Engineer: The target is 3-hydroxybutyryl-CoA dehydrogenase from Geobacillus, possibly just one domain of it: MAETIAVIGAGVMGSGIAQTAAMAGKTVHFYDVSETALQNGLASVEKSLRRFVKAGQLSEQEAEAALGRIRPATGSARRSFCASSLKPGI

The starting design is an antibody Fv, numbered sequentially along each chain: VH: QVQLQQSGAELARPGASVKLSCKATGYEFIMYYMQWVKQRPGQGMEWIGAIFPLTDKTRYTQKFKGKATLTADKSSSTAFMQLRSLASEDSAVYYCARGGRIFSPYQSGYWGQGTTLTVSS VL: QAVVTQESALTTSPGETVTLTCRSSTGAVTDGNNVNWVQEKPDHLFTGLIGGTSNRFPGVPARFSGSLIGDKAALTITGAQTEDEAIYFCALVFNDELVFGGGTKLTVL

Backbone model:
Amino acid sequence: MAETIAVIGAGVMGSGIAQTAAMAGKTVHFYDVSETALQNGLASVEKSLRRFVKAGQLSEQEAEAALGRIRPATGSARRSFCASSLKPGI
Amino acid sequence: QVQLQQSGAELARPGASVKLSCKATGYEFIMYYMQWVKQRPGQGMEWIGAIFPLTDKTRYTQKFKGKATLTADKSSSTAFMQLRSLASEDSAVYYCARGGRIFSPYQSGYWGQGTTLTVSS
Amino acid sequence: QAVVTQESALTTSPGETVTLTCRSSTGAVTDGNNVNWVQEKPDHLFTGLIGGTSNRFPGVPARFSGSLIGDKAALTITGAQTEDEAIYFCALVFNDELVFGGGTKLTVL
């Protein structure tokens, strides 16, 4: 079973961590109190994955799978995280 | 479980506009394209287009550019399609269907129940 | 404008294998056309079966398979069942637009 992590904060660093972990096969609970920041971070990940595919570093299928491993959550959804392998980010 | 709940039947006059809705539950709404399809009685299916709610990126079949406008409300997990300048040929059943993520808006695994639009003089 | 063509109707019997085909007016169907198969049952009940030529959606019975055969896309039902009586649409991607075929009415007698 793939490891699950939590990334708290959807800024530049948090988005990069979420992407890197998702590309490595981990399930990522990607959290920010700001819904706008979370959405911007997810859009940044999507754009970055497109660049990886265009550069030949990732297949379309691999990029699709990576994005699918990122589970966005806002402040009120924080309590729904569970799993012994969850680790808070930033 | 994925569910797509569409708005109820609409009756409209020629020249009017209508806005149809598709409420999504059971998955991460902003992470998947939402597609819209038109079906007229005795005719095939027509793909209208798709929207990616995360980025609001849209794609449309050429025939529906200027006729249909796709939007999404992330906070309510609801996709919308506005049809303008209604005419009798716009009378149809309209479906939403969940698409894929980054590169595959065209996957159509889950469908709404359809909304019947009747345009009558 | 690309035209997608399917058999208008096919009849099969329970337990038999039946293959529905999907043809493109622009040439051979390839994986680049991102073939989709969709089932319509009575009361406008639509269910996606296959995407990306051969990938079954979750919950779709294993008797449904998608492939490319010659210049056409194909949906094969191995061991058809009476509940498979439905209209089956294929859809192909051309220039970032999805184009549906006219649908095949499958009768299972």

How does it sit?

Analyst: All structures and outcomes here are computed, not measured. The heavy chain lies across a mostly helical surface. In CDR-H3, heavy-chain I102 and F103 lie against target L49, V53, L67 and their neighbours, with backbone hydrogen bonds to R50 and E64. CDR-H2 covers target Q39 to E46, and CDR-H1 reaches L67 and strand residue P72.

Engineer: The first step is heavy-chain L54Y. The leucine touches target Q39, L42 and A43.

Analyst: It ranks worse, so the starting design remains the incumbent. No reliable pose emerges; tyrosine may be too bulky against this helix.

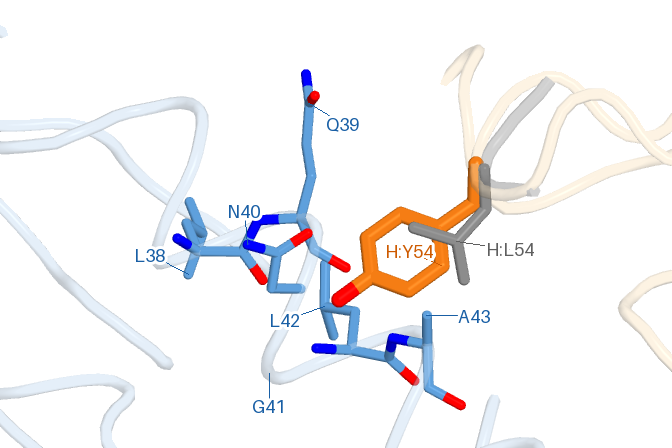
Heavy-chain L54Y is overlaid on the earlier pose near target Q39, L42 and A43, with the old side chain gray, the new orange and the target blue. Each close-up shows one of several predicted models, with close polar atoms joined by dashes; some don't hold up in repeat predictions, and the text doesn't count them.

Engineer: What about heavy-chain R101Q? The arginine touches target E64 and G68 and hydrogen-bonds to the E64 backbone.

Analyst: It ranks about the same and is not kept. Glutamine still touches E64 without the hydrogen bond, suggesting that bond matters little here.

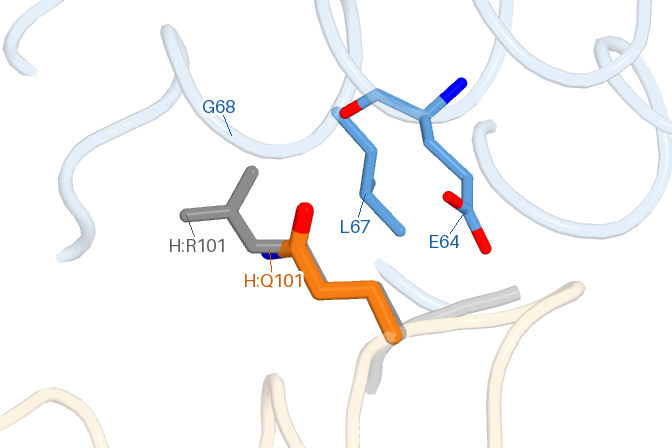
Heavy-chain R101Q is shown with target E64, L67 and G68.

Engineer: Next come heavy-chain L54F and G100S. The leucine meets target Q39, L42 and A43; the glycine has no steady contact.

Analyst: The pair is less likely to bind, by the model, and its placement is uncertain. A ring at 54 may again be the trouble, but serine could contribute.

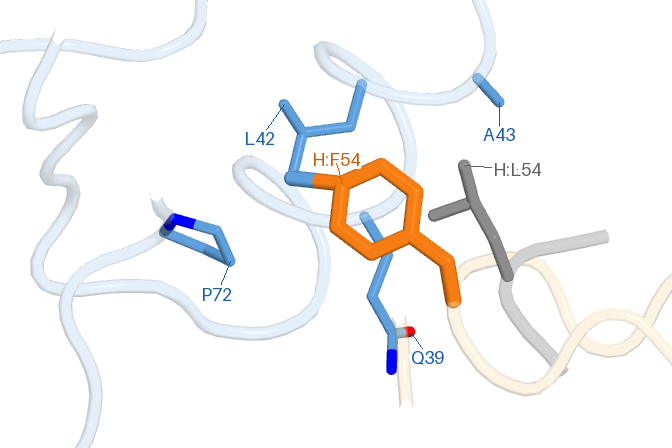
Heavy-chain L54F is shown with target Q39, L42, A43 and P72.

Engineer: And heavy-chain I102M? The isoleucine's side of the loop meets target E46, L49, R50, A63 and L67.

Analyst: That ranks better and becomes the incumbent. Methionine keeps those contacts and the backbone bond to R50, and adds E64. Its flexible, unbranched chain probably fits between the helices more easily.

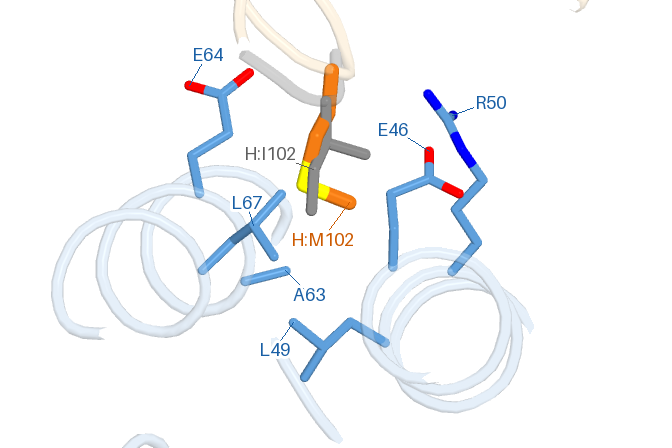
Heavy-chain I102M is shown with target E46, L49, R50, A63, E64 and L67.

Engineer: Suppose that methionine, lodged between the helices, changes through heavy-chain M102F, along with S108M at a position without steady contact.

Analyst: The result ranks far worse, with no dependable pose. A rigid ring may not fit there, though the two mutations cannot be separated.

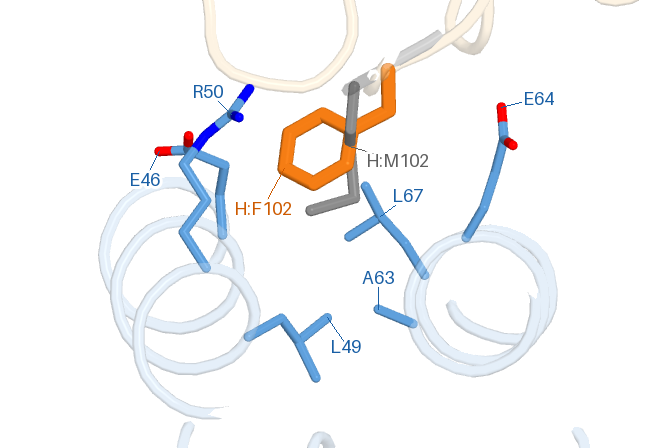
Heavy-chain M102F is shown with target E46, L49, R50, A63, E64 and L67.

Engineer: How does heavy-chain E28D fare? In the incumbent, the glutamate has no steady target contact.

Analyst: It is far more likely to bind, by the model, and is carried forward. Aspartate forms a salt bridge with target R71 and the pose shifts: heavy-chain I30 gains target P72, M31 gains G68, and F52 gains L67. The shorter acid seems to hold its charge where R71 can meet it.

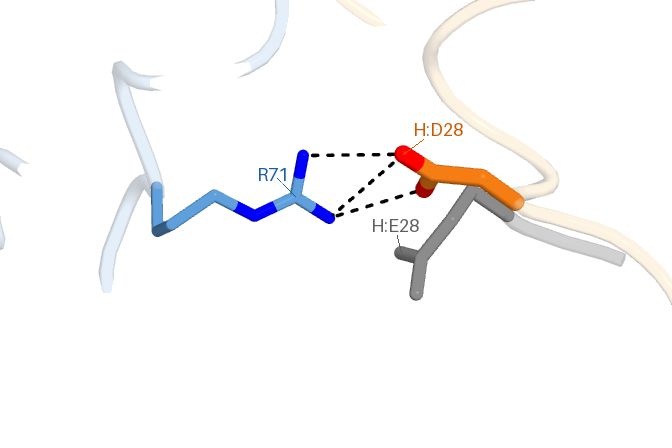
Heavy-chain E28D is shown with target R71, the old binder overlaid on the new pose.

Engineer: Now heavy-chain L54Y with M102F. The leucine currently touches target L42, L67 and P72, and the methionine R50, A63, E64 and L67.

Analyst: Together they rank far worse and yield no trustworthy pose. Both rings would be near L67, so crowding is plausible.

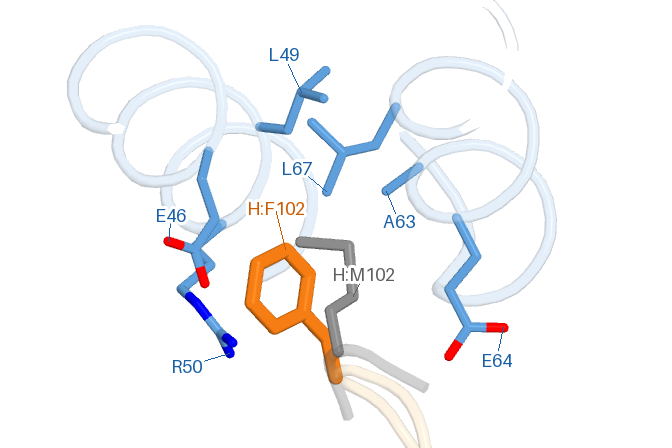
Heavy-chain M102F is overlaid on the earlier pose near target L49, R50, A63 and L67.

Engineer: What of heavy-chain D28M, replacing the partner of target R71?

Analyst: By the model, it is far less likely to bind. Methionine touches target P72, but the salt bridge goes, the pose shifts, and the contacts gained by heavy-chain I30, M31 and F52 disappear. Hydrophobic contact apparently cannot replace the charge pair.

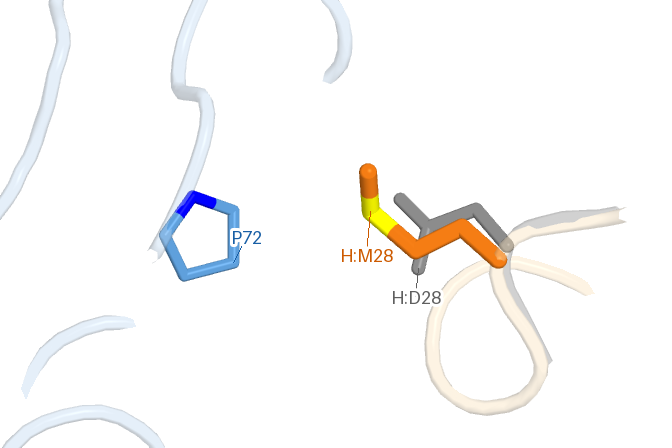
Heavy-chain D28M is shown with target P72, the old binder overlaid on the new pose.

Engineer: And heavy-chain D28T, a small polar residue in place of that same R71 partner?

Analyst: It ranks far worse too. Threonine only grazes target P72, and the same contacts vanish. With glutamate also ranking below aspartate, both charge and length appear to matter.

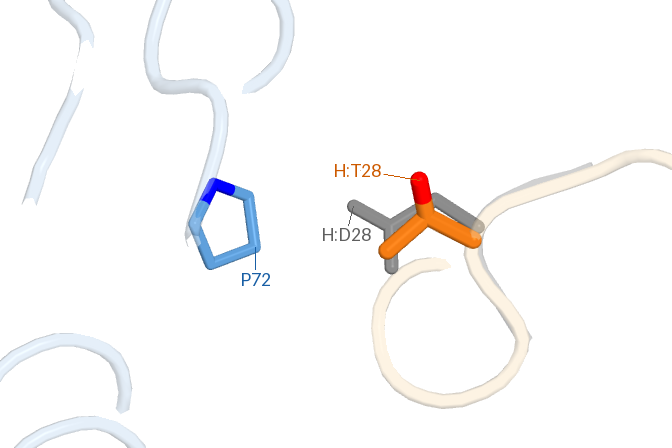
Heavy-chain D28T is shown with target P72, the old binder overlaid on the new pose.

Engineer: Consider heavy-chain L54I with F103M. The leucine touches target L42, L67 and P72; the phenylalanine touches R50, V53, E60, A63 and E64.

Analyst: This step ranks worse. Isoleucine loses P72, while methionine loses R50 and A63, though its backbone bonds to E64. The ring's broad face may be missed, but neither mutation is isolated.

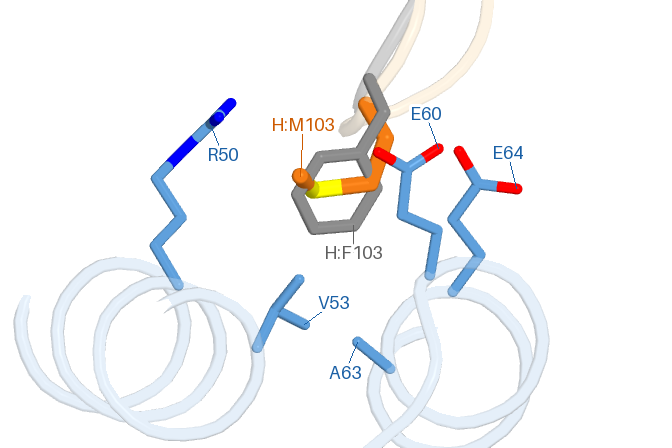
Heavy-chain F103M is shown with target R50, V53, E60, A63 and E64.

Engineer: Then heavy-chain M31A with T55N? The methionine rests against target L67 and G68, the threonine against A43 and E46.

Analyst: They rank far worse. Asparagine touches L42 and hydrogen-bonds to E46, but alanine makes no steady contact, and heavy-chain R101 loses a salt bridge to target E64. Lost bulk at 31 is one possible cause.

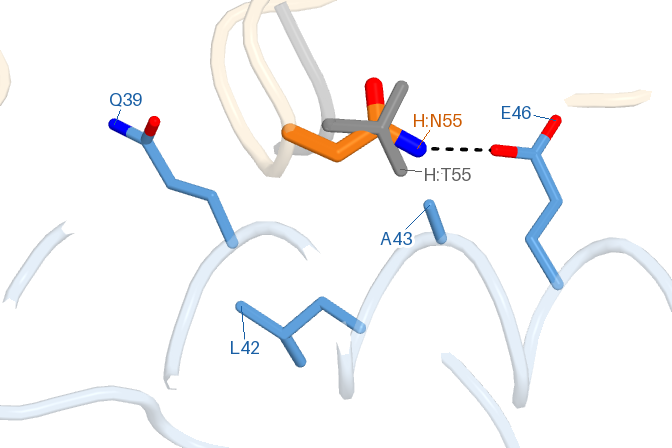
Heavy-chain T55N is shown with target Q39, L42, A43 and E46.

Engineer: Heavy-chain R101Y changes the arginine that holds target E64 by that salt bridge and a bond to its backbone.

Analyst: It is far less likely to bind, by the model, and finds no convincing pose. Since glutamine is tolerated in the earlier pose, the ring's shape may matter more than the missing charge.

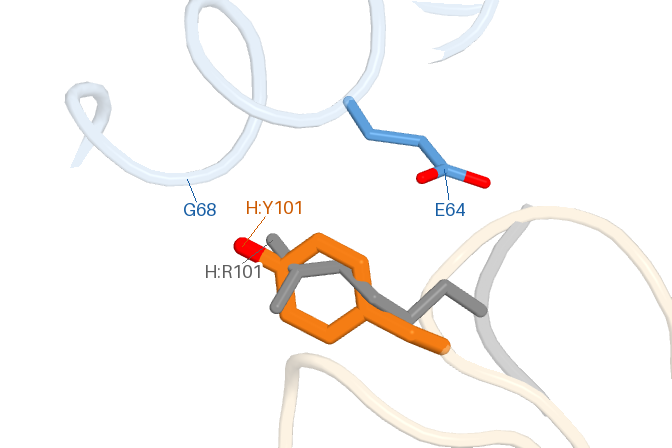
Heavy-chain R101Y is overlaid on the earlier pose near target E64 and G68.

Engineer: What does heavy-chain T55Y do, where threonine touches target A43 and E46?

Analyst: The ranking is essentially unchanged, so the incumbent stays. Tyrosine adds Q39, L42 and a hydrogen bond to E46, while heavy-chain K74 loses its bond to target Q39. There seems to be room here, but no reward for filling it.

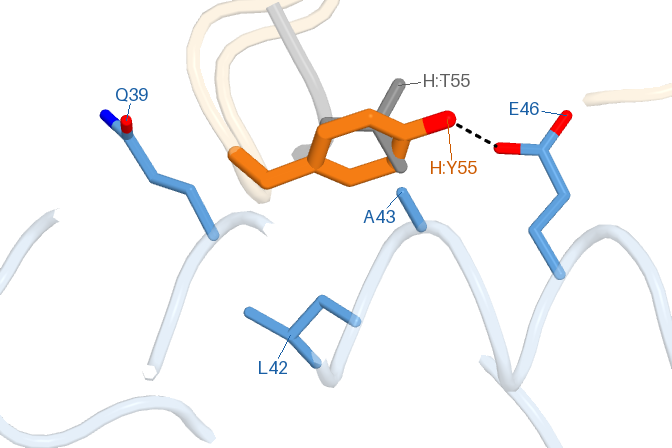
Heavy-chain T55Y is shown with target Q39, L42, A43 and E46.

Engineer: And heavy-chain M31L, where methionine meets target L67 and G68?

Analyst: It ranks level with the incumbent and is left behind. Leucine keeps only G68, and the salt bridge from heavy-chain R101 to target E64 goes. Neither lost contact looks essential.

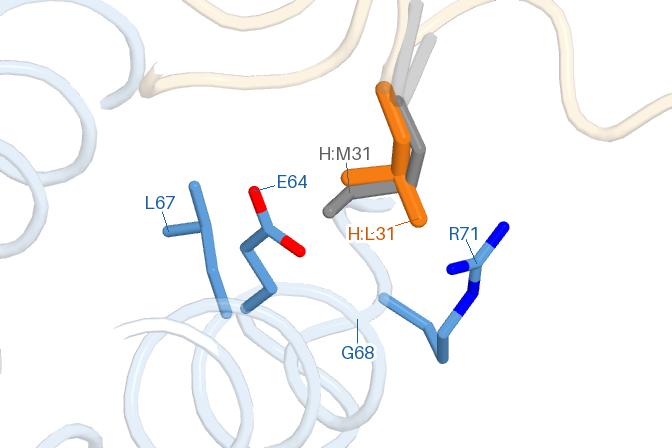
Heavy-chain M31L is shown with target E64, L67, G68 and R71.

Engineer: Next are heavy-chain L54I and D56G. The leucine touches target L42, L67 and P72; the aspartate hydrogen-bonds to Q39.

Analyst: The pair ranks better, and both enter the incumbent. Isoleucine keeps L42 and L67, glycine just brushes Q39, and heavy-chain K74 trades its Q39 bond for a salt bridge with target E35. Removing an acid near E35 may help, as may glycine's flexibility, but neither mutation can claim the credit alone.

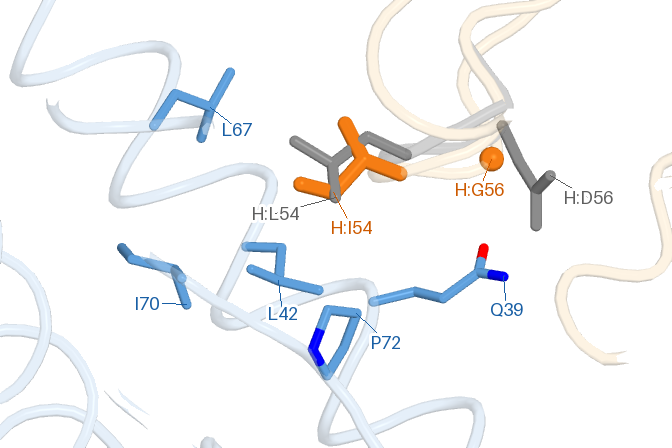
Heavy-chain L54I and D56G are shown with target Q39, L42, L67, I70 and P72.

Engineer: How about heavy-chain T55L? The threonine now touches target L42, A43 and E46.

Analyst: It is about as likely to bind, by the model, and is not adopted. Leucine keeps those contacts, while heavy-chain Y33 loses a hydrogen bond to target R50 and F52 loses E46. Position 55 again looks tolerant.

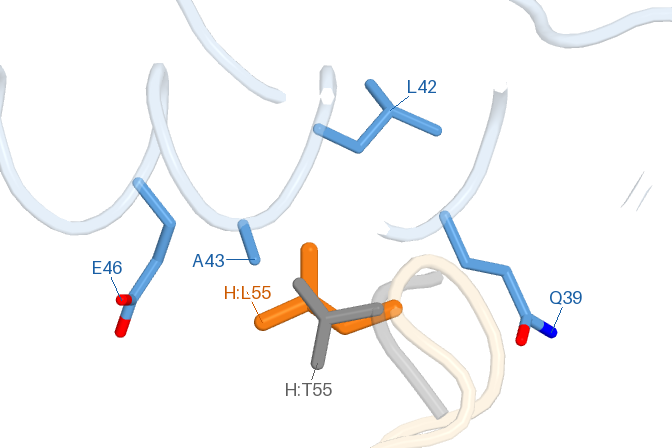
Heavy-chain T55L is shown with target Q39, L42, A43 and E46.

Engineer: And heavy-chain I30T, where isoleucine lies against target P72?

Analyst: That ranks far worse. Threonine makes no steady contact, heavy-chain D28 loses its salt bridge to target R71, and M102 loses L49 and A63. Isoleucine's nonpolar contact with the proline probably steadies the whole arrangement.

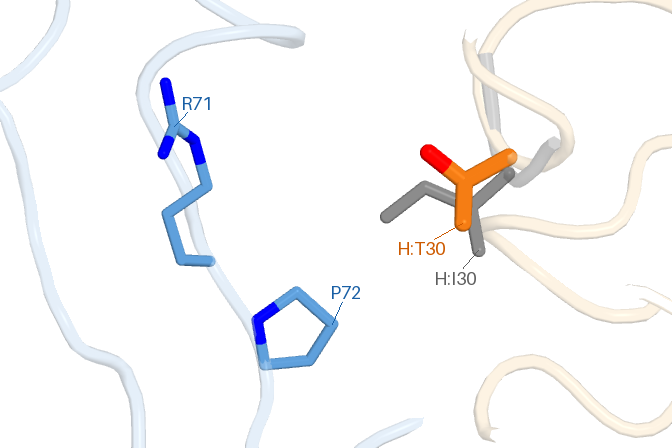
Heavy-chain I30T is shown with target R71 and P72.

Engineer: Which design comes out best overall?

Analyst: The one carrying heavy-chain E28D, L54I, D56G and I102M. It ranks far better than the start, with a confidently predicted interface: VH: QVQLQQSGAELARPGASVKLSCKATGYDFIMYYMQWVKQRPGQGMEWIGAIFPITGKTRYTQKFKGKATLTADKSSSTAFMQLRSLASEDSAVYYCARGGRMFSPYQSGYWGQGTTLTVSS VL: QAVVTQESALTTSPGETVTLTCRSSTGAVTDGNNVNWVQEKPDHLFTGLIGGTSNRFPGVPARFSGSLIGDKAALTITGAQTEDEAIYFCALVFNDELVFGGGTKLTVL

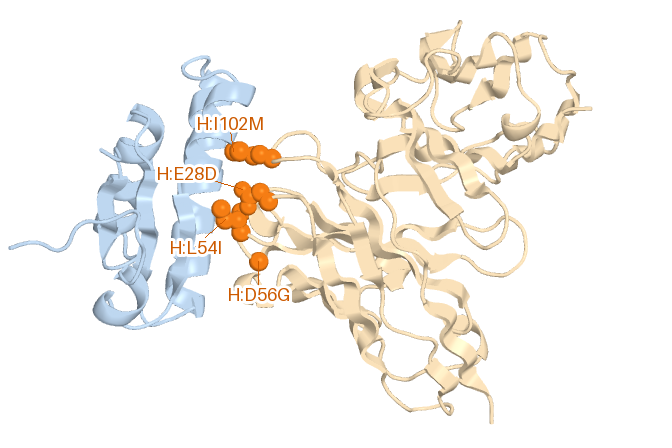
The final complex is shown with the target pale blue, the binder pale orange and the changed side chains as orange spheres.

Engineer: So what does this target want from a binder?

Analyst: At the target's strand, the predictions favor aspartate at heavy-chain 28 facing R71 and hydrophobic isoleucine at 30 against P72. On its helices, they favor flexible methionine at heavy-chain 102 beside L49 and A63, and probably phenylalanine at 103 over R50 and V53. Heavy-chain 54 suits an aliphatic residue against target L42 and L67, with isoleucine favored in combination with glycine at 56. Heavy-chain 31 accepts methionine or leucine, and 55 tolerates larger residues without gain.

The predictions argue against replacing the aspartate at 28, putting threonine at 30, or putting tyrosine at 54 or 101. Phenylalanine at 54 or 102 and alanine at 31 are also suspect, though each appears only alongside another mutation.